# Antibody swaps against holo-[acyl-carrier-protein] synthase

The target is holo-[acyl-carrier-protein] synthase from Actinomycetes: MSGTAIRVGVDLVPLTRVQAMTDAGDDARLHRMLTPAEIALSRFPSGWDLHGVAGRLAAKEAVFKLLHVPGRPLPWQSIEILKSPGEWPCVRLSGPAHRWAADAGIEAVDVSISHEELFAVAVAATAAARPGHPHMPTHAHAHTHKSVPVPVHTHTHTNPHMHPHKEETHAEHHLVQP

The starting Fv, numbered sequentially along each chain, is: VH: QVQLVQSGAEVKKPGSSVKVSCKASGGSISDSPVSWVRQAPGQGLEWMGWIFPHRGKTNYAQKFQGRVIITADESSNTAYMELNSLKSEDTAVYYCAKPGAVKTKKGGSYNTGALSIWGQGTMVTVSS VL: DIVLTQTPLSLPVSLGDQASISCRSSQSITNKDLLIYLHWYLQKPGQSPKLLIYKTSNRFSGVPDRFSGSGSGTDFTLKISRVEAEDLGVYFCSQTRLYRSVTFGAGTKLELK

Structure prediction before any mutation:
Amino acid sequence: MSGTAIRVGVDLVPLTRVQAMTDAGDDARLHRMLTPAEIALSRFPSGWDLHGVAGRLAAKEAVFKLLHVPGRPLPWQSIEILKSPGEWPCVRLSGPAHRWAADAGIEAVDVSISHEELFAVAVAATAAARPGHPHMPTHAHAHTHKSVPVPVHTHTHTNPHMHPHKEETHAEHHLVQP
Amino acid sequence: QVQLVQSGAEVKKPGSSVKVSCKASGGSISDSPVSWVRQAPGQGLEWMGWIFPHRGKTNYAQKFQGRVIITADESSNTAYMELNSLKSEDTAVYYCAKPGAVKTKKGGSYNTGALSIWGQGTMVTVSS
Amino acid sequence: DIVLTQTPLSLPVSLGDQASISCRSSQSITNKDLLIYLHWYLQKPGQSPKLLIYKTSNRFSGVPDRFSGSGSGTDFTLKISRVEAEDLGVYFCSQTRLYRSVTFGAGTKLELK
Repeated sequence: MSGTAIRVGVDLVPLTRVQAMTDAGDDARLHRMLTPAEIALSRFPSGWDLHGVAGRLAAKEAVFKLLHVPGRPLPWQSIEILKSPGEWPCVRLSGPAHRWAADAGIEAVDVSISHEELFAVAVAATAAARPGHPHMPTHAHAHTHKSVPVPVHTHTHTNPHMHPHKEETHAEHHLVQP
Repeated sequence: QVQLVQSGAEVKKPGSSVKVSCKASGGSISDSPVSWVRQAPGQGLEWMGWIFPHRGKTNYAQKFQGRVIITADESSNTAYMELNSLKSEDTAVYYCAKPGAVKTKKGGSYNTGALSIWGQGTMVTVSS
Repeated sequence: DIVLTQTPLSLPVSLGDQASISCRSSQSITNKDLLIYLHWYLQKPGQSPKLLIYKTSNRFSGVPDRFSGSGSGTDFTLKISRVEAEDLGVYFCSQTRLYRSVTFGAGTKLELK
């Protein structure tokens, strides 16, 4: 992949989809899609942060789209949406997502997340590594059991979405919306 | 468990303003919306609006649009409701309320917006 | 702009009676594409409202099983199988559009005959 080519991905996740994952009184699907670090960012004593989860899921889908791997299931926990020390979202790739990015010559991926009453939207773009900014290590810590033979959840066929998503209110720029 | 404690009763003249506070303890004011609901003597509940401090969003009921300002200060863990241009019809108890977590038998939780956490209420009397 | 119509507005009972309170919404809430939920609250004299039933039929923690909620579409019902003295007060239905608005019905006063 050319080091000068720019790739983008965009995805939109309805909050109703995230809420449906919690409606059965069993949020096991969210625990299979989010890493422990992402859960800590998305789960409050008052319940799930539906906008935050929707934003994260939208961001994972948006990042997956720019990896250009048709036919592959989205490896949900291999695309982490975390916070930088400055409070903006940042992307950490591991496992198959890291390999696909490396094969494509992608040095870094940035995301921006916004939400409205019923949706979260995320845009992902390829970026150059910043001078002195270390690449986040693959499986540096908090390797939960996602890299174990736990089945990659997966959906299987392709469906790069119809899924739940997250994070929204700390989009670096606001979409103007009443 | 989150608790909401409101400021004390107020007596106001017509045309003035009132600002009622709602301090959270045992949890964050920010992690779910804070609604303000009022109740005139002998009357029903009337939703005024909410703020979701984590998202920086507010929404007001149409009846109060232009007269109510709902704010929050995350550093003091406190939400505020200010009602301007007071009239005698604004005499009421003013409540703050928040949705709390709804746990399931399997340990999950979900949000319905149901107001499970209420402040004690603040009586505001508007009289000449 | 949802309107909730509660009937009756006053419900006199004897202790031990079954009581039934109706709430009708001007807009259907069975649309899965919207985050709209119906709840019930009880307000006893001199107290803040308390959540009783959430999402149509789920009893909130500590609510006795003599309370039940049901309904769909636009029509919802709260039933008390055997009224006790502690059940007296004003019952409100409420419709929440999550992250948007809250609407209350006018209330039903459950009181002794």

Every structure and effect described here is predicted, and none comes from a binding measurement.

## 1. VL Leu35 and VL Tyr37

Swapping VL Leu35 to His and VL Tyr37 to His, both in CDR-L1, is predicted to be very damaging. In the starting design, our first template, Leu35 rests against target Leu15, Thr16 and Gln19, while Tyr37 hydrogen-bonds to that same glutamine. The variant cannot be placed reliably on the target. Histidine is more polar than leucine and shorter than tyrosine, so either contact could suffer.

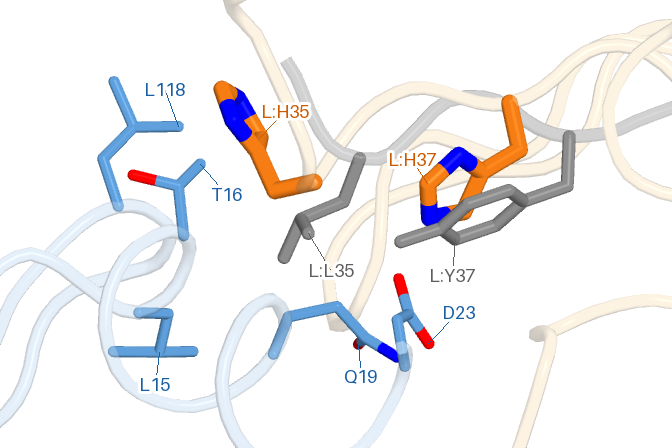
VL Leu35 to His and Tyr37 to His near target Leu15, Thr16 and Gln19, with old side chains gray, new ones orange and target residues blue. Only one of the repeated predictions is pictured each time, with dashes for its possible hydrogen bonds; a bond that most other predictions lack is treated as absent in the text.

## 2. VH Pro33 and VH Ser109

With VH Pro33 to Leu (CDR-H1) and VH Ser109 to Pro (CDR-H3), predicted affinity increases. Position 33 makes no lasting target contact before or after. Position 109 trades a hydrogen bond to target Arg43 for contact with the target loop at Ser46 and Gly47. The pose moves, and VL Arg97 and Arg100 lose their salt bridges to target Glu117, though Arg100 gains target Leu118. Proline may stiffen CDR-H3 usefully, but the two effects cannot be separated. Both swaps enter the template.

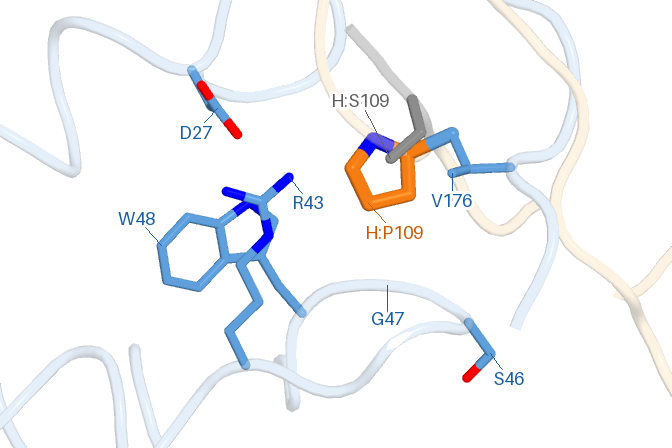
VH Ser109 to Pro near target Arg43, Ser46 and Gly47, with the old binder overlaid on the new pose.

## 3. VH His54 and VH Ala101

VH His54 to Tyr (CDR-H2) with VH Ala101 to Gln (CDR-H3) is computed to be favorable. His54 touches target Phe44 and hydrogen-bonds to Asp49. The longer tyrosine lies against both and hydrogen-bonds to the backbone of target Leu41. Gln101 rests on target Pro45, which alanine only grazes. As the pose adjusts, VL Leu34 gains target Thr16 and Ala20. Extra reach may help at either position, and both swaps join the template.

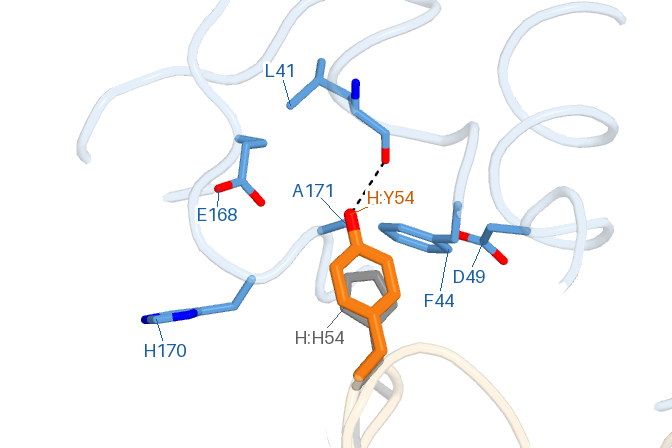
VH His54 to Tyr beside target Leu41, Phe44 and Asp49.

## 4. VH Phe52 and VL Tyr99

Predicted binding is much weaker after VH Phe52 to Trp (CDR-H2) and VL Tyr99 to Asn (CDR-L3). Phe52 only skims target Asp49, whereas Tyr99 covers target Leu15, Leu50 and His51. No dependable pose emerges. A small amide probably covers those leucines poorly, although tryptophan may also crowd its surroundings.

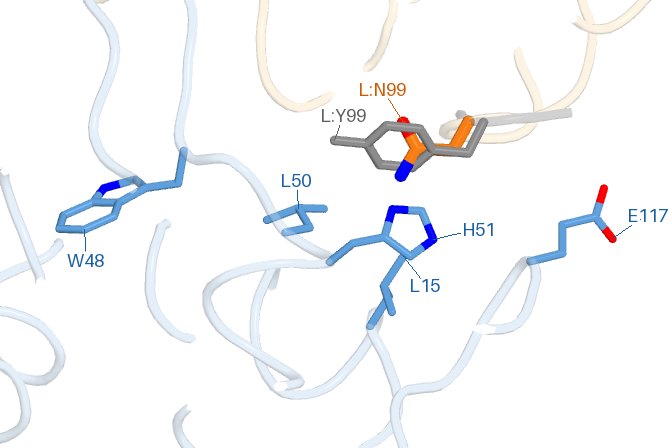
VL Tyr99 to Asn, overlaid on the template's pose, near target Leu15, Leu50 and His51.

## 5. VH Lys106 and VL Leu35

Combining VH Lys106 to Tyr (CDR-H3) with VL Leu35 to His is computed to be highly unfavorable. The template's Lys106 lies against target Asp26, and the variant's placement is uncertain. As in trial 1, a polar ring replaces the leucine facing target Leu15, which casts suspicion on His35 without isolating it.

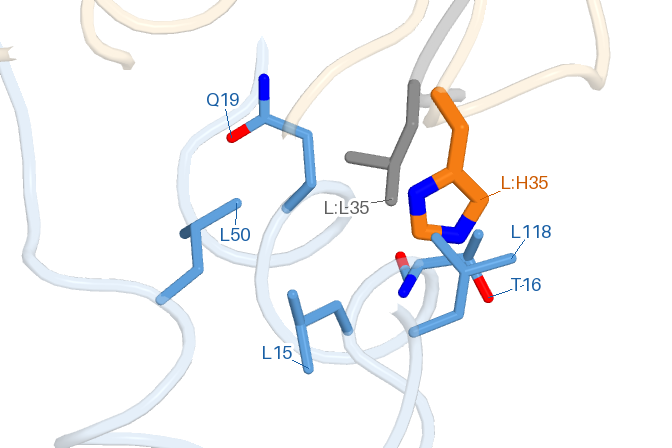
VL Leu35 to His, overlaid on the template's pose, near target Leu15, Thr16 and Gln19.

## 6. VH Thr104 and VL Leu34

The modelled interaction gets far weaker with VH Thr104 to Val (CDR-H3) and VL Leu34 to Phe (CDR-L1). In the template, Thr104 meets target Ala24 and Gly25, and Leu34 meets the target helix at Thr16 and Ala20. Valine removes a hydroxyl and phenylalanine adds rigid bulk, but without a trustworthy pose the cause remains open.

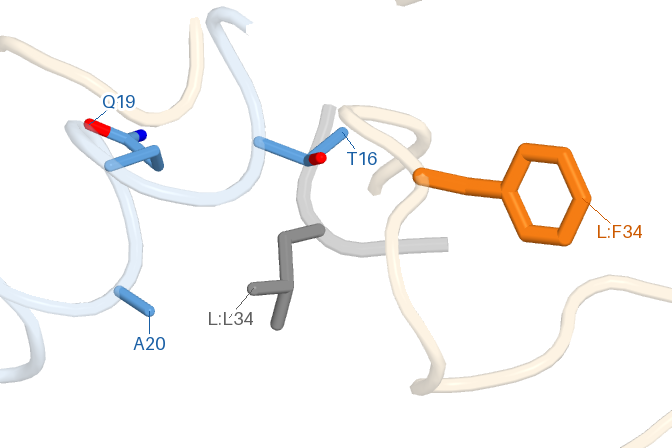
VL Leu34 to Phe, overlaid on the template's pose, near target Thr16, Gln19 and Ala20.

## 7. VH Gly108 and VL Leu98

VH Gly108 to Ala (CDR-H3) with VL Leu98 to Trp (CDR-L3) is predicted to be severely damaging. Gly108 forms a main-chain hydrogen bond with the backbone of target Gly25, while Leu98 just brushes target Gln19 and Leu50. The variant finds no convincing placement. Glycine allows backbone angles that other residues resist, which may matter here, and tryptophan may be too large.

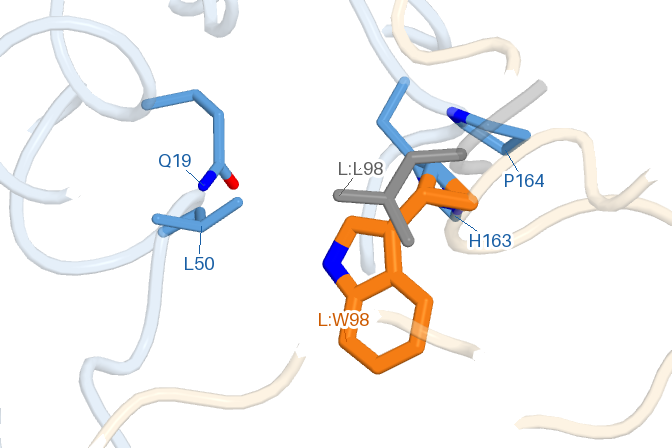
VL Leu98 to Trp near target Gln19 and Leu50.

## 8. VH Gly56 and VH Gly108

Predicted affinity decreases with VH Gly56 to Lys (CDR-H2) and VH Gly108 to Arg. Gly56 grazes target His174, and lysine finds no stable partner. Arg108 gains a salt bridge to target Asp27 and a hydrogen bond to His31, but loses the Gly25 backbone bond and sits near the like-charged target Arg43. VH Tyr54 also loses its bond to target Leu41. A new salt bridge need not repay what a swap disturbs.

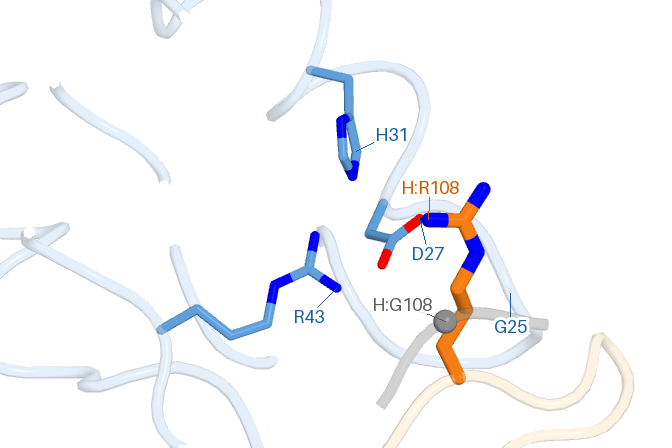
VH Gly108 to Arg among target Gly25, Asp27, His31 and Arg43.

## 9. VH Gln101 and VH Pro109

Reverting VH Gln101 to Ala and VH Pro109 to Ser makes predicted binding much weaker. Position 101 moves from target Pro45 to Ser46. The template's Pro109 nestles against target Arg43, Gly47 and Trp48, whereas serine makes only glancing contacts. In the altered pose, VH Asp31 loses its backbone bond to target Ser46, and VH Tyr54 its bond to Leu41. At least one of the two reverted residues therefore appears important.

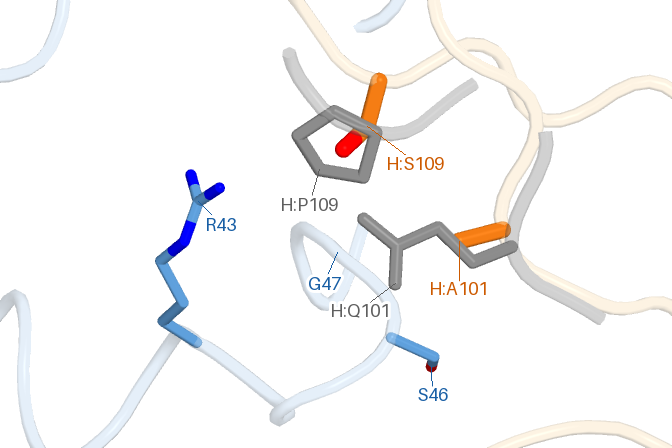
VH Pro109 to Ser and Gln101 to Ala near target Arg43, Ser46 and Gly47, with the old binder overlaid on the new pose.

## 10. VH Ser32 and VH Lys106

The pairing of VH Ser32 to Tyr (CDR-H1) with VH Lys106 to Gln is computed to be strongly unfavorable. Position 32 loses its faint touch on target Ser46. Position 106 leaves target Asp26 and merely skims Asp23 and Ala24. The binder shifts, gaining some CDR-H3 contacts but separating VH Gln101 from target Pro45. Removing a positive charge near an aspartate may contribute, as may the bulk at 32.

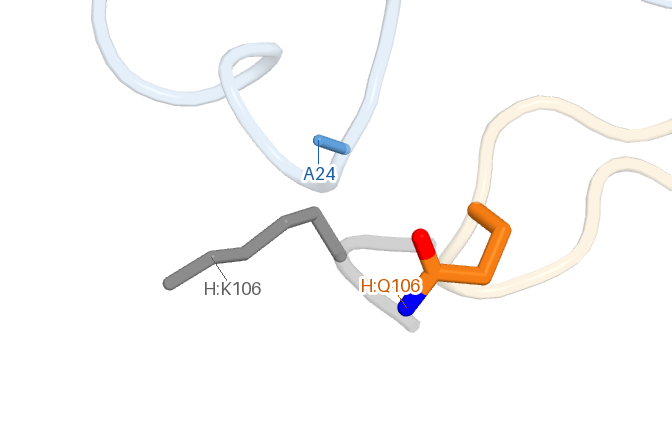
VH Lys106 to Gln near target Ala24, with the old binder overlaid on the new pose.

## 11. VL Tyr37 and VL Tyr99

After VL Tyr37 to Arg and VL Tyr99 to Leu, predicted affinity decreases sharply. No reliable pose is obtained. Flexible, charged arginine may not reproduce the hydrogen bond to target Gln19, and leucine lacks the broad ring that spans target Leu15, Leu50 and His51.

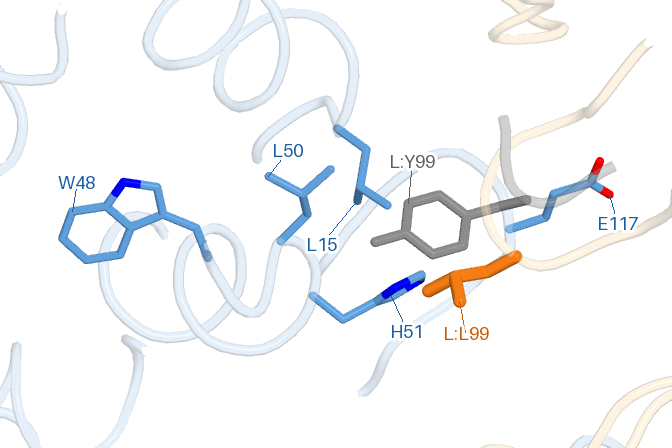
VL Tyr99 to Leu near target Leu15, Leu50 and His51.

## 12. VH Gly108 and VL Tyr99

With VH Gly108 to Leu and VL Tyr99 to Leu, the modelled interaction gets much weaker. Leu108 touches target Asp27 but lacks the Gly25 backbone bond. Of tyrosine's partners, Leu99 keeps only target His51, suggesting that hydrophobicity without reach is insufficient. The pose also changes, pulling VH Thr104 off target Ala24 and Gly25.

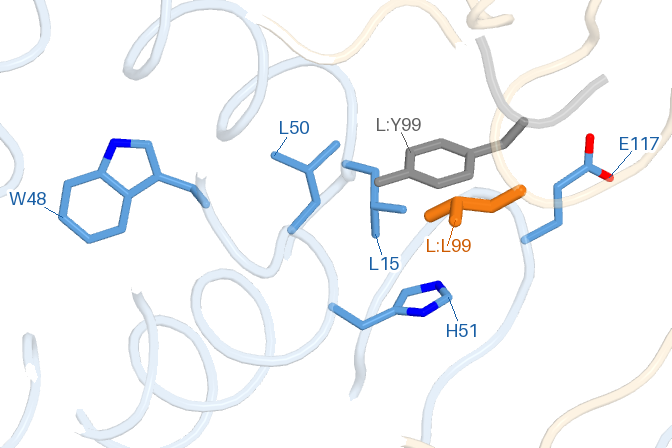
VL Tyr99 to Leu beside target Leu15, Leu50 and His51.

## 13. VH Tyr54 and VH Gln101

Swapping VH Tyr54 to Asp and VH Gln101 to Glu is predicted to be very damaging. Asp54 gives up the contacts with target Leu41 and Phe44 and brings a negative charge near target Asp49, where repulsion is likely. Glu101 hardly reaches target Pro45. As the binder moves, the bond from VH Gly108 to target Gly25 also disappears.

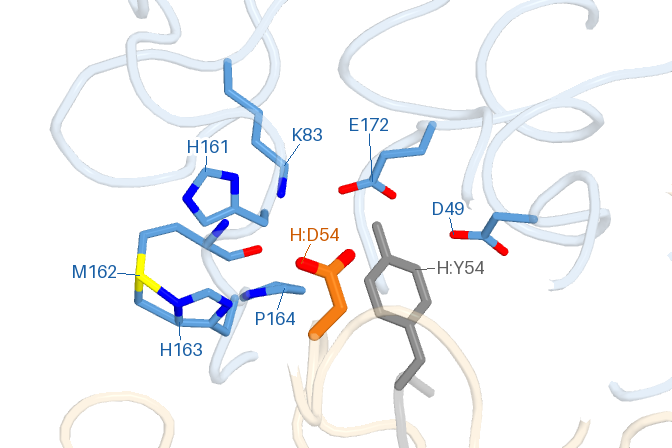
VH Tyr54 to Asp near target Asp49.

## 14. VH Tyr54 and VL Tyr37

Predicted binding is far weaker with VH Tyr54 to Pro and VL Tyr37 to Ser. The complex is too uncertain to read. Both replacements are probably too short to maintain the tyrosines' hydrogen bonds to target Leu41 and Gln19, and proline may also distort CDR-H2.

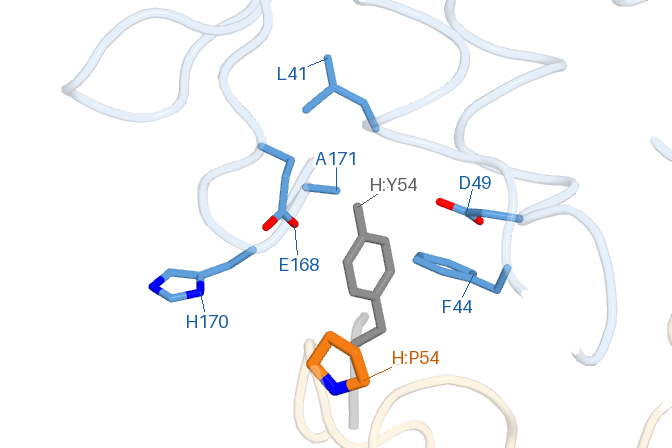
VH Tyr54 to Pro, overlaid on the template's pose, near target Leu41, Phe44 and Asp49.

## 15. VH Arg55 and VH Gly56

VH Arg55 to Lys with VH Gly56 to Asp, both in CDR-H2, is computed to be highly unfavorable. The template's Arg55 forms a salt bridge with target Asp49 and lies against His51; the variant has no credible pose. Lysine keeps the charge but loses the flat guanidinium group, while replacing glycine may strain the loop.

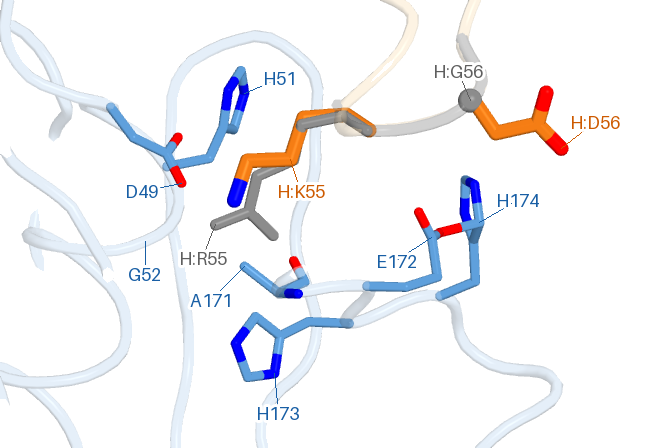
VH Arg55 to Lys and Gly56 to Asp, overlaid on the template's pose, near target Asp49, His51 and His174.

## 16. VH Gly56 and VH Gly108

Predicted affinity decreases greatly with VH Gly56 to Arg and VH Gly108 to Gln. Arg56 holds no lasting contact. Gln108 touches target Asp27 and hydrogen-bonds to Arg43, but the Gly25 backbone bond is again missing. The pose moves, and VH Tyr54 loses its bond to target Leu41. As in trial 8, new side-chain contacts do not seem to compensate for the two glycines.

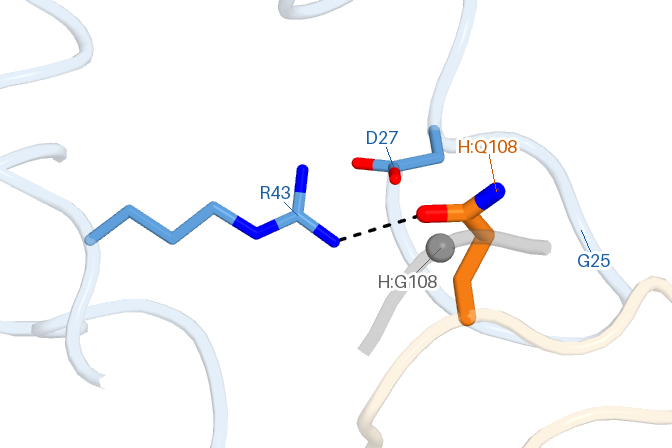
VH Gly108 to Gln near target Gly25, Asp27 and Arg43.

## The resulting design and what the target wants

The best design is the template from trial 3, carrying VH Pro33 to Leu, His54 to Tyr, Ala101 to Gln and Ser109 to Pro. Its predicted binding is much stronger than the starting design's, with moderate confidence in the modelled interface.

Its sequence is: VH: QVQLVQSGAEVKKPGSSVKVSCKASGGSISDSLVSWVRQAPGQGLEWMGWIFPYRGKTNYAQKFQGRVIITADESSNTAYMELNSLKSEDTAVYYCAKPGQVKTKKGGPYNTGALSIWGQGTMVTVSS VL: DIVLTQTPLSLPVSLGDQASISCRSSQSITNKDLLIYLHWYLQKPGQSPKLLIYKTSNRFSGVPDRFSGSGSGTDFTLKISRVEAEDLGVYFCSQTRLYRSVTFGAGTKLELK

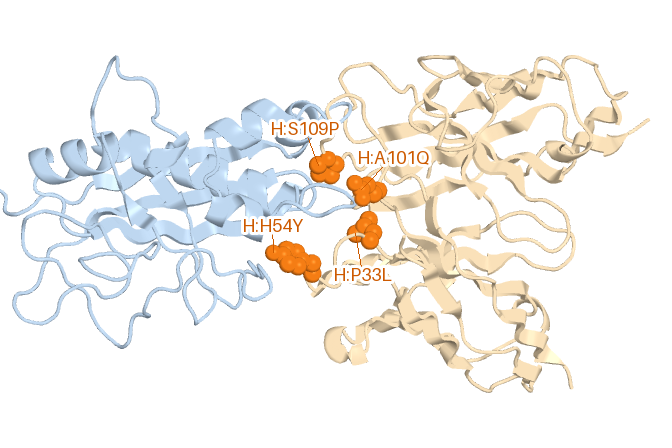
The whole final complex, with the target pale blue, the binder pale orange and side chains that differ from the start as orange spheres.

Because swaps come in pairs, preferences at single positions remain inferences. Around the target loop from Arg43 to Asp49, the predictions favor a long, hydrogen-bonding aromatic at VH 54, arginine at VH 55, neutral glutamine at VH 101 and compact proline at VH 109. Near target Ala24 to Asp26, they favor keeping VH Thr104, Lys106 and the backbone bond of Gly108. Against the target helices, they favor aliphatic leucines at VL 34 and 35, a tyrosine at VL 37 reaching Gln19, and a broad ring at VL 99 covering Leu15 and Leu50.

The final model also retains hydrogen bonds from VH Asp31 to target Ser46 and VH Asn111 to target Gln19, and a salt bridge from VL Lys55 to target Asp23, although no swap probes these positions. The predictions argue against negative charge near target Asp49, replacing the interface tyrosines with the alternatives tried, and adding side chains at VH Gly56 or Gly108.